# Antibody Fv designs against a VRR-NUC domain-containing protein

The target was a VRR-NUC domain-containing protein from Sphingomonadaceae.

Target sequence: MSEIAIQTRFRARVKMLCPAVSVVAIPNAGKRTRGAAAQVKREGLSAGFPDVMCLWSHGNDPANVEPRIAFIEFKATKGRMSENQSEWFERLARNGFDVSVQRDANEAIAWLRALGAPFLMMEAA

Starting Fv, with heavy (HC) and light (LC) chains each numbered sequentially: VH: EVQLQQSGAELVKPGSSVKISCKTSGDDFDDNPMNWVKQSHGKSLEWIGNIWPHSGWTRYNQKFKGKATLTVDKSSSTAYIQLNSLTSEDSAVYYCARARGYSSSYSTFGGEYWGQGTTLTVSS VL: DIVMTQSPASLSASVGDTVTITCRASEFVYGLLTWYQQKQGGSPQLLVYAADNLADAVPSRFSGSGSGTQFSLKINRLQPEDFGTYYCQHGAGYHAAFGGGTKLEIK

The two are predicted to dock like this:
């Protein structure tokens, strides 16, 4: 399965199972002319940054919530990490951010749940 | 299939040093952290630390700082633990372990693959 | 550091029994908890990851549950091959730690 297909399935499942999580794409891929590539690089585009960030709040008091952020790099089933992807993964990890490499949408959901993402009660075993 | 092969048992004298190896086959050595775990006879498991092969970045359990040093040789897909200033308290089985799936926490989703263990005996 | 308290330390049970092993974290670890089985003379084997996900080839009579600070491993219809020692492990924060283990013996 392609990484776009896995990411698309993941986003759809999060929307249904845990709508309190914002799933935000980080557009690091795409065909660009030389001029457009130079412009986005000046704007701070970094090769290998994770594909997606997930945002939510942890806590039961709207006035006292803990903001949470997690990054996901999606790979096709046998896809390998590039050098830039591995460097960003380790950099984010060293700075205490939650980041994972995911090859399956359901495993990515399980990871968010393990991090405390507020899944709807109707998904309870 | 991922396989972890550790070096053989060691019998050493107090005050010496030892280096235990863990060779990986069957996966992308660079992309997964290698964890090291100590098990003293009849006792629980203790996490020593891990190393990220791509950069050599290490994290240690505070108890083992100064005792253990973790390194890798990417060209041979081999991780190492060196134990210094050995005492009888260091006698244990030492395991390497890694997960196939991974995340940024200092331990991943647990050790899916484990080496066979290396018995270290420190005798006076 | 987050301390994992595992109970009971040992347990005797008969084939066919249902047993429950518990693990308590001294601080909140969300669902970042792993269970291992270690048989006599062997290396630890992954049993459950992320609190309630069975590892490949683990029989469905095993189940993990819990979140935050309280976690359980349940074994239904205990089989002769299930005896051994069980360990929990947290992976939250800057550290990893194991519980003290539960030795499961057959009566």
């Amino acid at each position: 399965m392609s990484e776009i297909a896995i990411q698309t399935r993941f986003r759809a499942r999060v929307k249904m199972l845990c709508p309190a999580v914002s799933v935000v794409a980080i557009p690091n891929a795409g065909k660009r002319t030389r001029g457009a590539a130079a412009q986005v690089k000046r704007e701070g585009l970094s090769a290998g940054f994770p594909d997606v960030m997930c945002l939510w709040s942890h806590g039961n008091d709207p006035a006292n919530v803990e903001p949470r952020i997690a990054f996901i790099e999606f790979k096709a089933t046998k896809g390998r990490m590039s050098e830039n992807q591995s460097e960003w993964f380790e950099r984010l990890a060293r700075n205490g951010f939650d980041v994972s490499v995911q090859r399956d949408a359901n495993e990515a959901i399980a990871w968010l749940r393990a991090l405390g993402a507020p899944f709807l009660m109707m998904e309870a075993a | 299939e991922v396989q972890l092969q550790q070096s053989g048992a060691e019998l050493v004298k107090p005050g010496s040093s030892v280096k235990i190896s863990c060779k990986t086959s069957g996966d992308d050595f660079d992309d997964n952290p290698m964890n090291w775990v100590k098990q003293s006879h009849g006792k629980s498991l203790e996490w020593i630390g891990n190393i990220w092969p791509h950069s050599g970045w290490t994290r240690y359990n505070q108890k083992f700082k100064g005792k253990a040093t973790l390194t890798v040789d990417k060209s041979s897909s081999t991780a190492y633990i060196q134990l210094n200033s050995l005492t009888s308290e260091d006698s244990a089985v030492y395991y390497c372990a890694r997960a196939r799936g991974y995340s940024s926490s200092y331990s991943t989703f647990g050790g899916e693959y484990w080496g066979q263990g290396t018995t270290l005996t420190v005798s006076s | 550091d987050i301390v994992m308290t595992q109970s009971p330390a040992s347990l005797s049970a008969s084939v066919g029994d249902t047993v429950t092993i518990t693990c308590r974290a001294s601080e909140f670890v969300y669902g970042l908890l792993t269970w291992y089985q270690q048989k006599q003379g062997g290396s630890p084997q992954l049993l459950v990851y992320a609190a309630d996900n069975l590892a490949d080839a683990v029989p469905s009579r095993f189940s993990g549950s819990g979140s935050g600070t309280q976690f359980s491993l349940k074994i239904n219809r205990l089989q002769p091959e299930d005896f051994g020692t069980y360990y929990c492990q947290h992976g939250a924060g800057y550290h990893a730690a194991f519980g003290g283990g539960t030795k499961l013996e057959i009566k």

All structures and binding outcomes here were computed, not measured.

## HC W52F, HC Y102A and LC Y94Q

HC Trp52 lay against target Phe89 and Glu90. HC Tyr102 touched target Phe89 and Val101, bonding backbone to backbone with the latter. LC Tyr94 had no lasting contact.

Predicted binding was greatly improved, and this design became the template. HC Phe52 additionally reached target Ala93, HC Ala102 preserved the tyrosine's contacts, and LC Gln94 hydrogen-bonded to the Ala93 backbone. Smaller side chains may have seated the loops better, though no change was isolated.

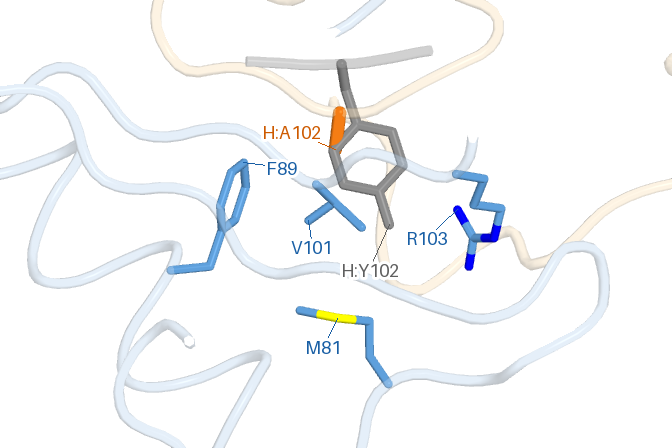
HC Y102A near target Phe89 and Val101, with the old side chain gray, the new orange and target residues blue. Dashes in these pictures mark polar contacts in a single prediction; some don't hold up in repeat predictions, and the text doesn't count them.

## HC F52H, HC S104L and LC Q94I

HC Phe52 covered target Phe89, Glu90 and Ala93. HC Ser104 touched Ala93 and hydrogen-bonded to the target backbone at Phe97 and Val99, while LC Gln94 bonded to Ala93.

The design ranked far worse and was dropped. It could not be placed reliably, perhaps because leucine and isoleucine lack hydrogen-bonding side chains.

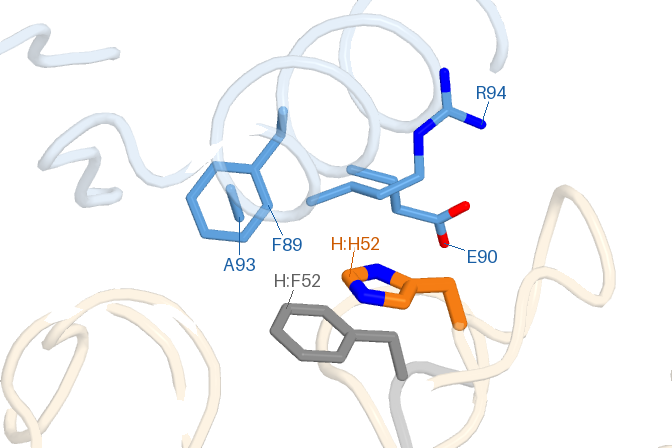
HC F52H beside target Phe89, Glu90 and Ala93.

## HC H54K, HC A102Y and LC Y30V

HC His54 rested along the target helix from Glu83 to Glu90, and HC Ala102 met Phe89 and Val101. LC Tyr30 lay against target His58, Arg68 and Leu115, hydrogen-bonding to Glu66 and Arg68.

By the model, binding became much less likely, and no dependable complex emerged. Since the starting design had accommodated HC Tyr102, the lost histidine and LC tyrosine were likelier causes.

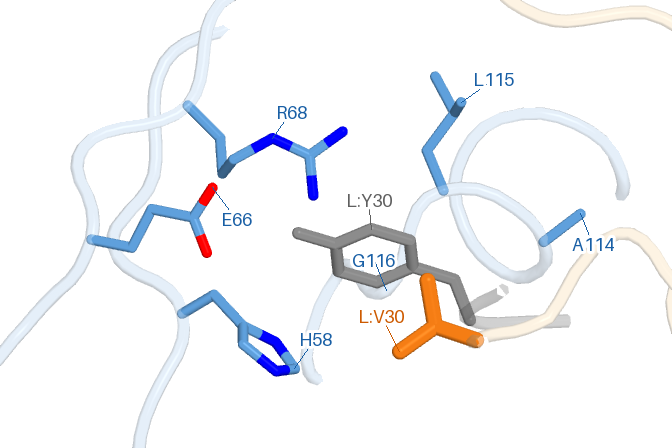
LC Y30V, overlaid on the template pose, near target His58, Glu66 and Arg68.

## HC F52Y, HC W57Y and LC A50I

HC Phe52 sat on target Phe89, Glu90 and Ala93, and HC Trp57 on Ala93 and Arg94. LC Ala50 grazed target Ala110 and Ala114.

Together the changes were predicted to be very harmful. HC Tyr52 kept its partners and LC Ile50 packed against both alanines, but HC Tyr57 held only Arg94. The LC Gln94 bond and HC Asp31's contact with target Met81 vanished, suggesting that added packing in one place had disturbed the fit elsewhere.

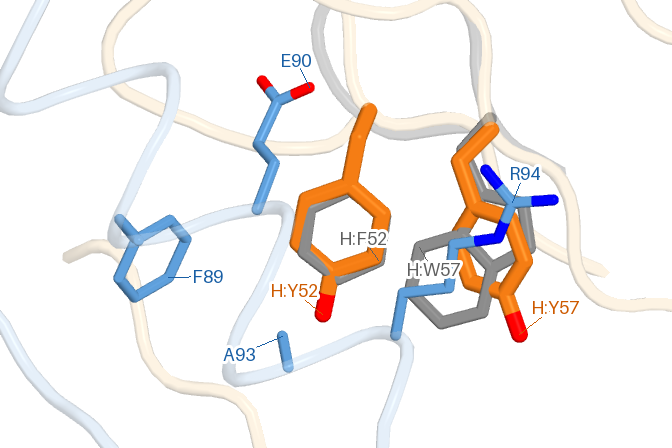
HC F52Y and W57Y with target Phe89, Glu90, Ala93 and Arg94.

## HC F52M, HC A102I and LC L32A

HC Phe52 and Ala102 shared target Phe89, while LC Leu32 leaned on target Ala114 and Leu115.

Predicted binding fell sharply, leaving the pose uncertain. All the replacements were nonpolar, so shape may have mattered: methionine lacks a ring, isoleucine branches near the backbone, and alanine is short.

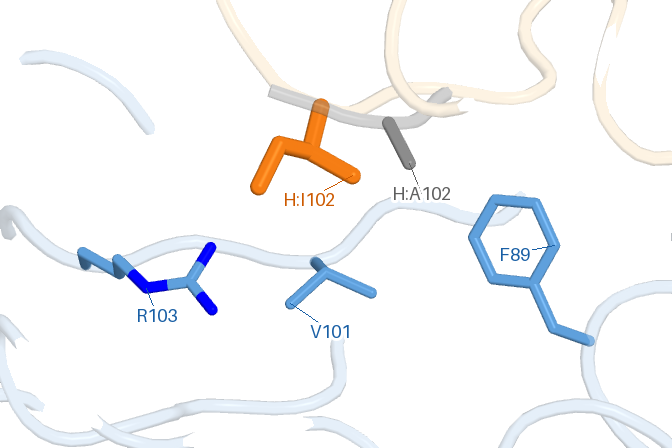
HC A102I near target Phe89 and Val101.

## LC G31F, LC D52Q and LC N53D

LC Gly31 made a backbone hydrogen bond with target Ala114. LC Asp52 formed a salt bridge with target Arg113, and LC Asn53 brushed Ala110.

This design ranked far below the template and had no trustworthy placement. A ring may have crowded glycine's close approach, and neutral glutamine could not preserve a salt bridge.

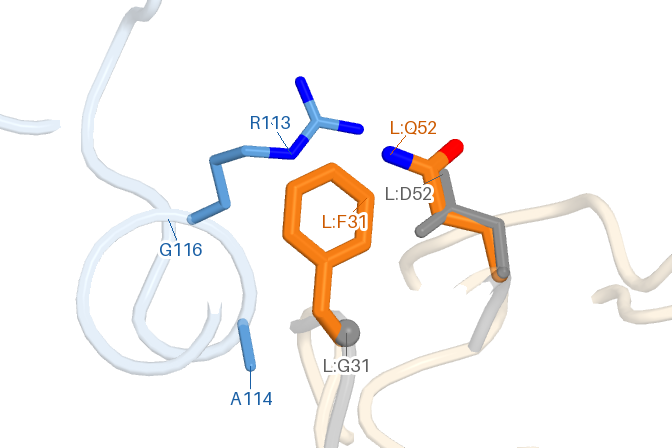
LC G31F and D52Q, overlaid on the template pose, near target Arg113 and Ala114.

## HC W57N, HC S105K and LC A50V

HC Trp57 covered target Ala93 and Arg94. HC Ser105 only skimmed target Trp111, as LC Ala50 did Ala110 and Ala114.

The model judged binding far less likely and settled on no clear arrangement. Losing the broad indole while enlarging residues near the target plausibly spoiled the fit.

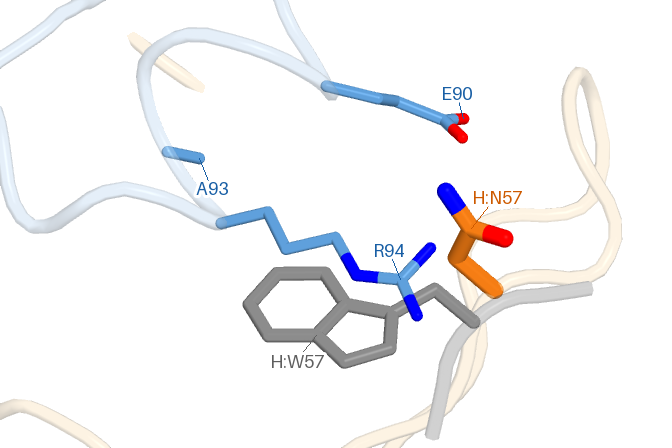
HC W57N, overlaid on the template pose, beside target Ala93 and Arg94.

## HC S55T, HC S104L and LC Y49K

HC Ser55 hydrogen-bonded to target Glu90, and HC Ser104 to the Phe97 and Val99 backbone. The framework residue LC Tyr49 lightly touched target Glu107.

The ranking dropped steeply. HC Thr55 retained its bonds and added Glu87, while LC Lys49 found no stable partner. HC Leu104 lost serine's bonds and met target Phe89, which HC Phe52 no longer touched. Leucine may have displaced its neighbours.

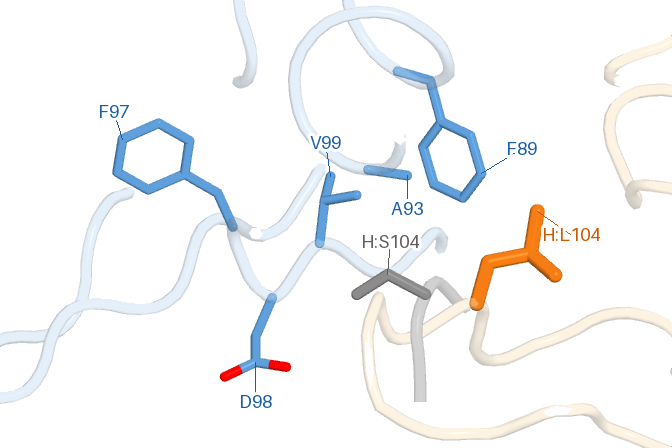
HC S104L among target Phe89, Phe97 and Val99.

## HC D28K, HC S104A and LC Y30E

HC Asp28 grazed target Arg80 and Met81, and HC Ser104 bonded to the Phe97 and Val99 backbone. LC Tyr30 engaged target His58, Glu66, Arg68 and Leu115.

Predicted binding was greatly reduced. Neither HC Lys28 nor Ala104 held a contact, and HC Phe52 left Phe89. LC Glu30 formed a salt bridge with Arg68 but lost His58 and Glu66. Since even alanine lost the backbone bonds, position 104 probably needed its hydroxyl as well as small size.

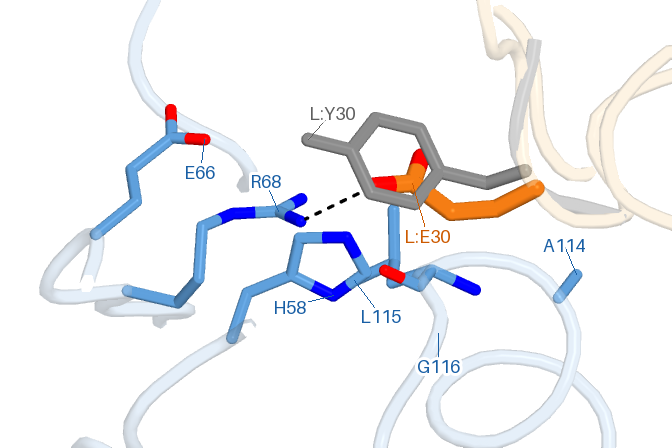
LC Y30E near target His58, Glu66, Arg68 and Leu115.

## HC R100W, LC G31Y and LC A50W

HC Arg100 paired with target Glu107. LC Gly31 bonded to target Ala114, and LC Ala50 lay just within reach of Ala110 and Ala114.

The combination ranked much worse, with no convincing pose. It removed a salt bridge and probably overfilled the space along this helix.

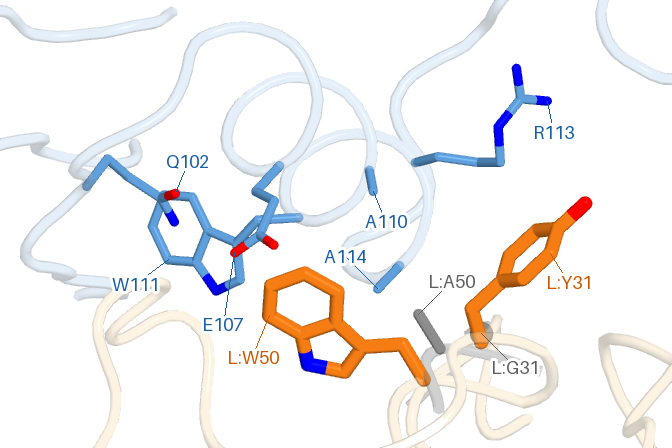
LC A50W and G31Y near target Ala110, Trp111 and Ala114.

## HC S104G, LC L32V and LC Y49F

HC Ser104 held the target backbone at Phe97 and Val99. LC Leu32 touched target Ala114 and Leu115, and LC Tyr49 brushed Glu107.

Binding was much less likely by the model, and the Fv shifted. HC Gly104 merely grazed target Val101 and Gln102, LC Val32 scarcely reached Ala114, and LC Phe49 made no lasting contact. Trimming these side chains may have removed anchors that fixed the orientation.

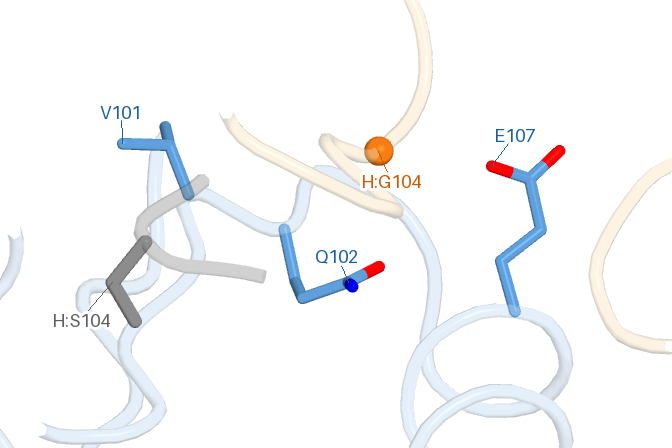
HC S104G near target Val101 and Gln102, with the template overlaid on the new pose.

## HC F52I, HC S104L and LC Q94N

HC Phe52, HC Ser104 and LC Gln94 converged on target Ala93, with the serine also bonding to Phe97 and Val99.

These changes were predicted to be strongly harmful, and the placement was unresolved. Leucine again removed the hydroxyl, but the missing ring or shorter amide could also have contributed.

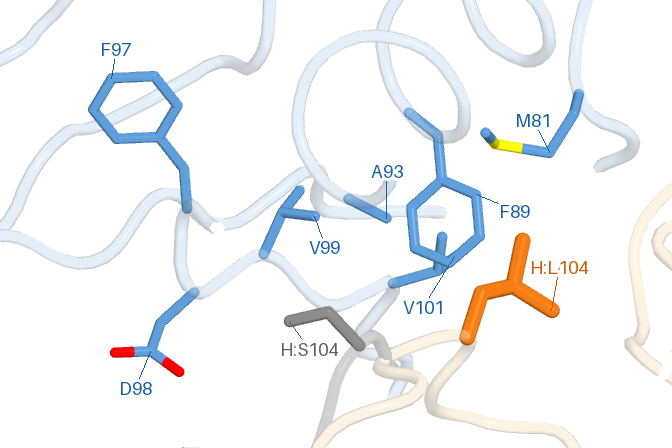
HC S104L, overlaid on the template pose, near target Ala93, Phe97 and Val99.

## HC D31G, HC R59Q and LC Y49R

HC Asp31 touched target Met81 and hydrogen-bonded to Ser86. HC Arg59 and LC Tyr49 made glancing contact with target Ala93 and Glu107, respectively.

The design ranked far worse. HC Gly31 barely reached its partners, HC Gln59 had none, and LC Phe28 and Gln94 lost their hold on target His58 and Ala93. A new salt bridge from LC Arg49 to Glu107 apparently could not compensate.

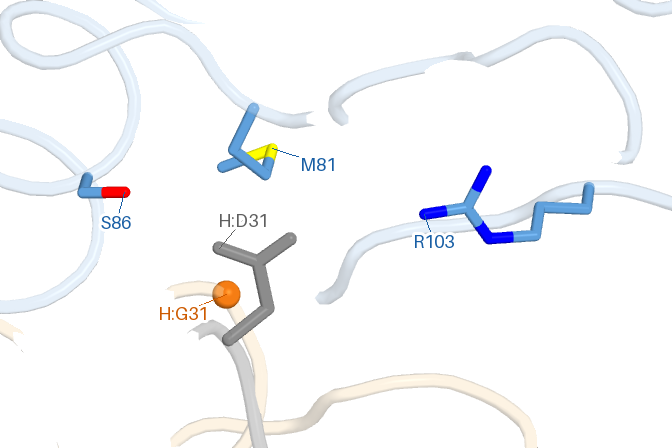
HC D31G beside target Met81 and Ser86.

## HC D28G, HC D31E and HC S55R

HC Asp28 skimmed target Arg80 and Met81, HC Asp31 engaged Met81 and Ser86, and HC Ser55 bonded to Glu90.

Predicted binding was essentially unchanged, so the template was retained. HC Gly28 lost contact, but the longer Glu31 formed salt bridges with target Arg80 and Arg103. HC Asp30 also paired with Arg80, and HC Arg55 with Glu87. The contacts did not explain why these additions brought no gain.

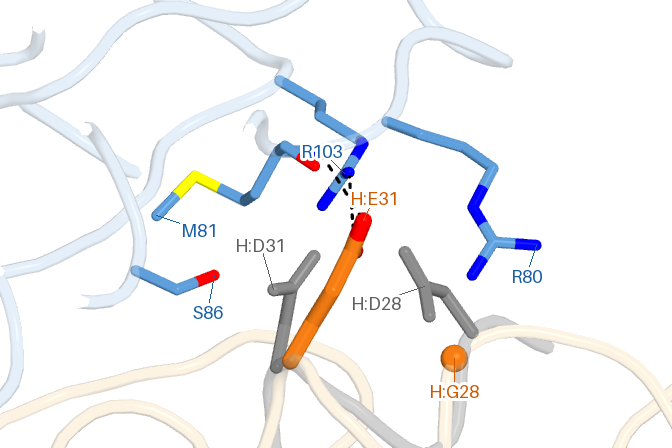
HC D31E and D28G near target Arg80, Met81 and Arg103.

## HC D28T, HC D31E and HC G101W

HC Asp28 lay at the margin of target Arg80 and Met81, and HC Asp31 met Met81 and Ser86. HC Gly101 had no persistent contact.

Predicted binding was improved, and the changes were kept. HC Thr28 packed against Arg80, while Glu31 retained Met81 and paired with Arg103. HC Trp101 only brushed target residues 100–102, Glu107 and Trp111, but HC Phe109 now rested on Trp111. The tryptophan may have helped by organizing its loop, although the changes' contributions could not be separated.

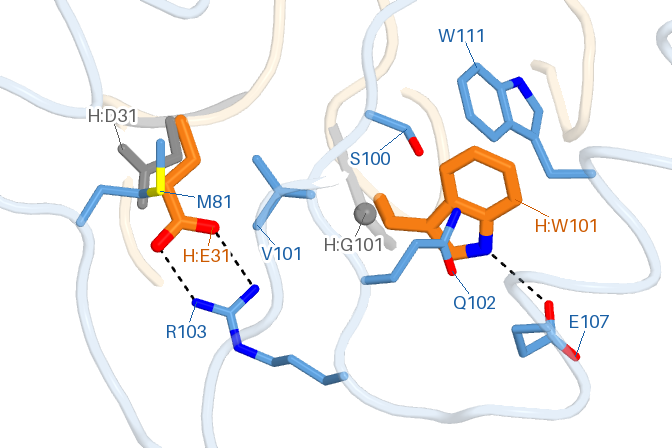
HC D31E and G101W with target Met81, Val101, Arg103 and Trp111.

## The resulting design

The best design carried HC D28T, D31E, W52F, G101W and Y102A, plus LC Y94Q. It ranked far above the start, with moderate confidence in its predicted interface.

Final sequence: VH: EVQLQQSGAELVKPGSSVKISCKTSGDTFDENPMNWVKQSHGKSLEWIGNIFPHSGWTRYNQKFKGKATLTVDKSSSTAYIQLNSLTSEDSAVYYCARARWASSSYSTFGGEYWGQGTTLTVSS VL: DIVMTQSPASLSASVGDTVTITCRASEFVYGLLTWYQQKQGGSPQLLVYAADNLADAVPSRFSGSGSGTQFSLKINRLQPEDFGTYYCQHGAGQHAAFGGGTKLEIK

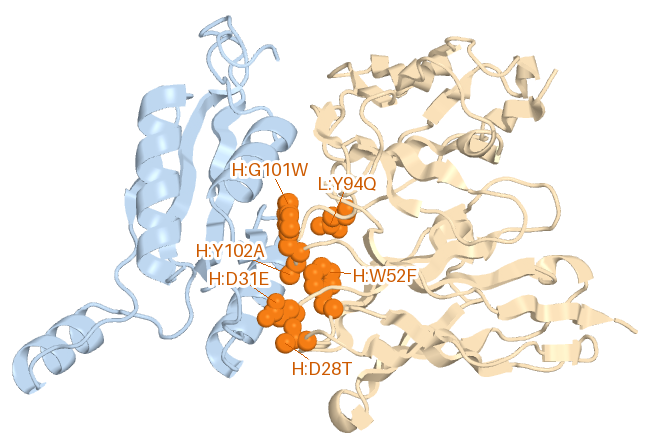
The final complex, with the target pale blue, the binder pale orange and changed side chains as orange spheres.

## What the predictions favored

Because changes came in groups, these preferences were inferences. Along the target helix from Glu83 to Arg94, the predictions favored rings at HC Phe52, His54 and Trp57, with Ser55 bonding to Glu90. The target backbone from Phe97 to Val101 suited a compact HC Ala102 and the small hydroxyl side chain of Ser104. Target Arg80 and Arg103 were matched by acidic HC Asp30 and Glu31, and target Glu107 by basic HC Arg100.

Around target Trp111, Ala114 and Leu115, the favored arrangement combined nonpolar HC Phe109 and LC Leu32 with small LC Gly31 and Ala50. LC Tyr30 supplied both a ring and hydrogen bonding near target His58, Glu66 and Arg68.

The predictions argued against replacing HC Ser104, losing the rings at HC 52, HC 57 or LC 30, enlarging LC 31 or 50, and gaining salt bridges at the expense of established packing and backbone bonds.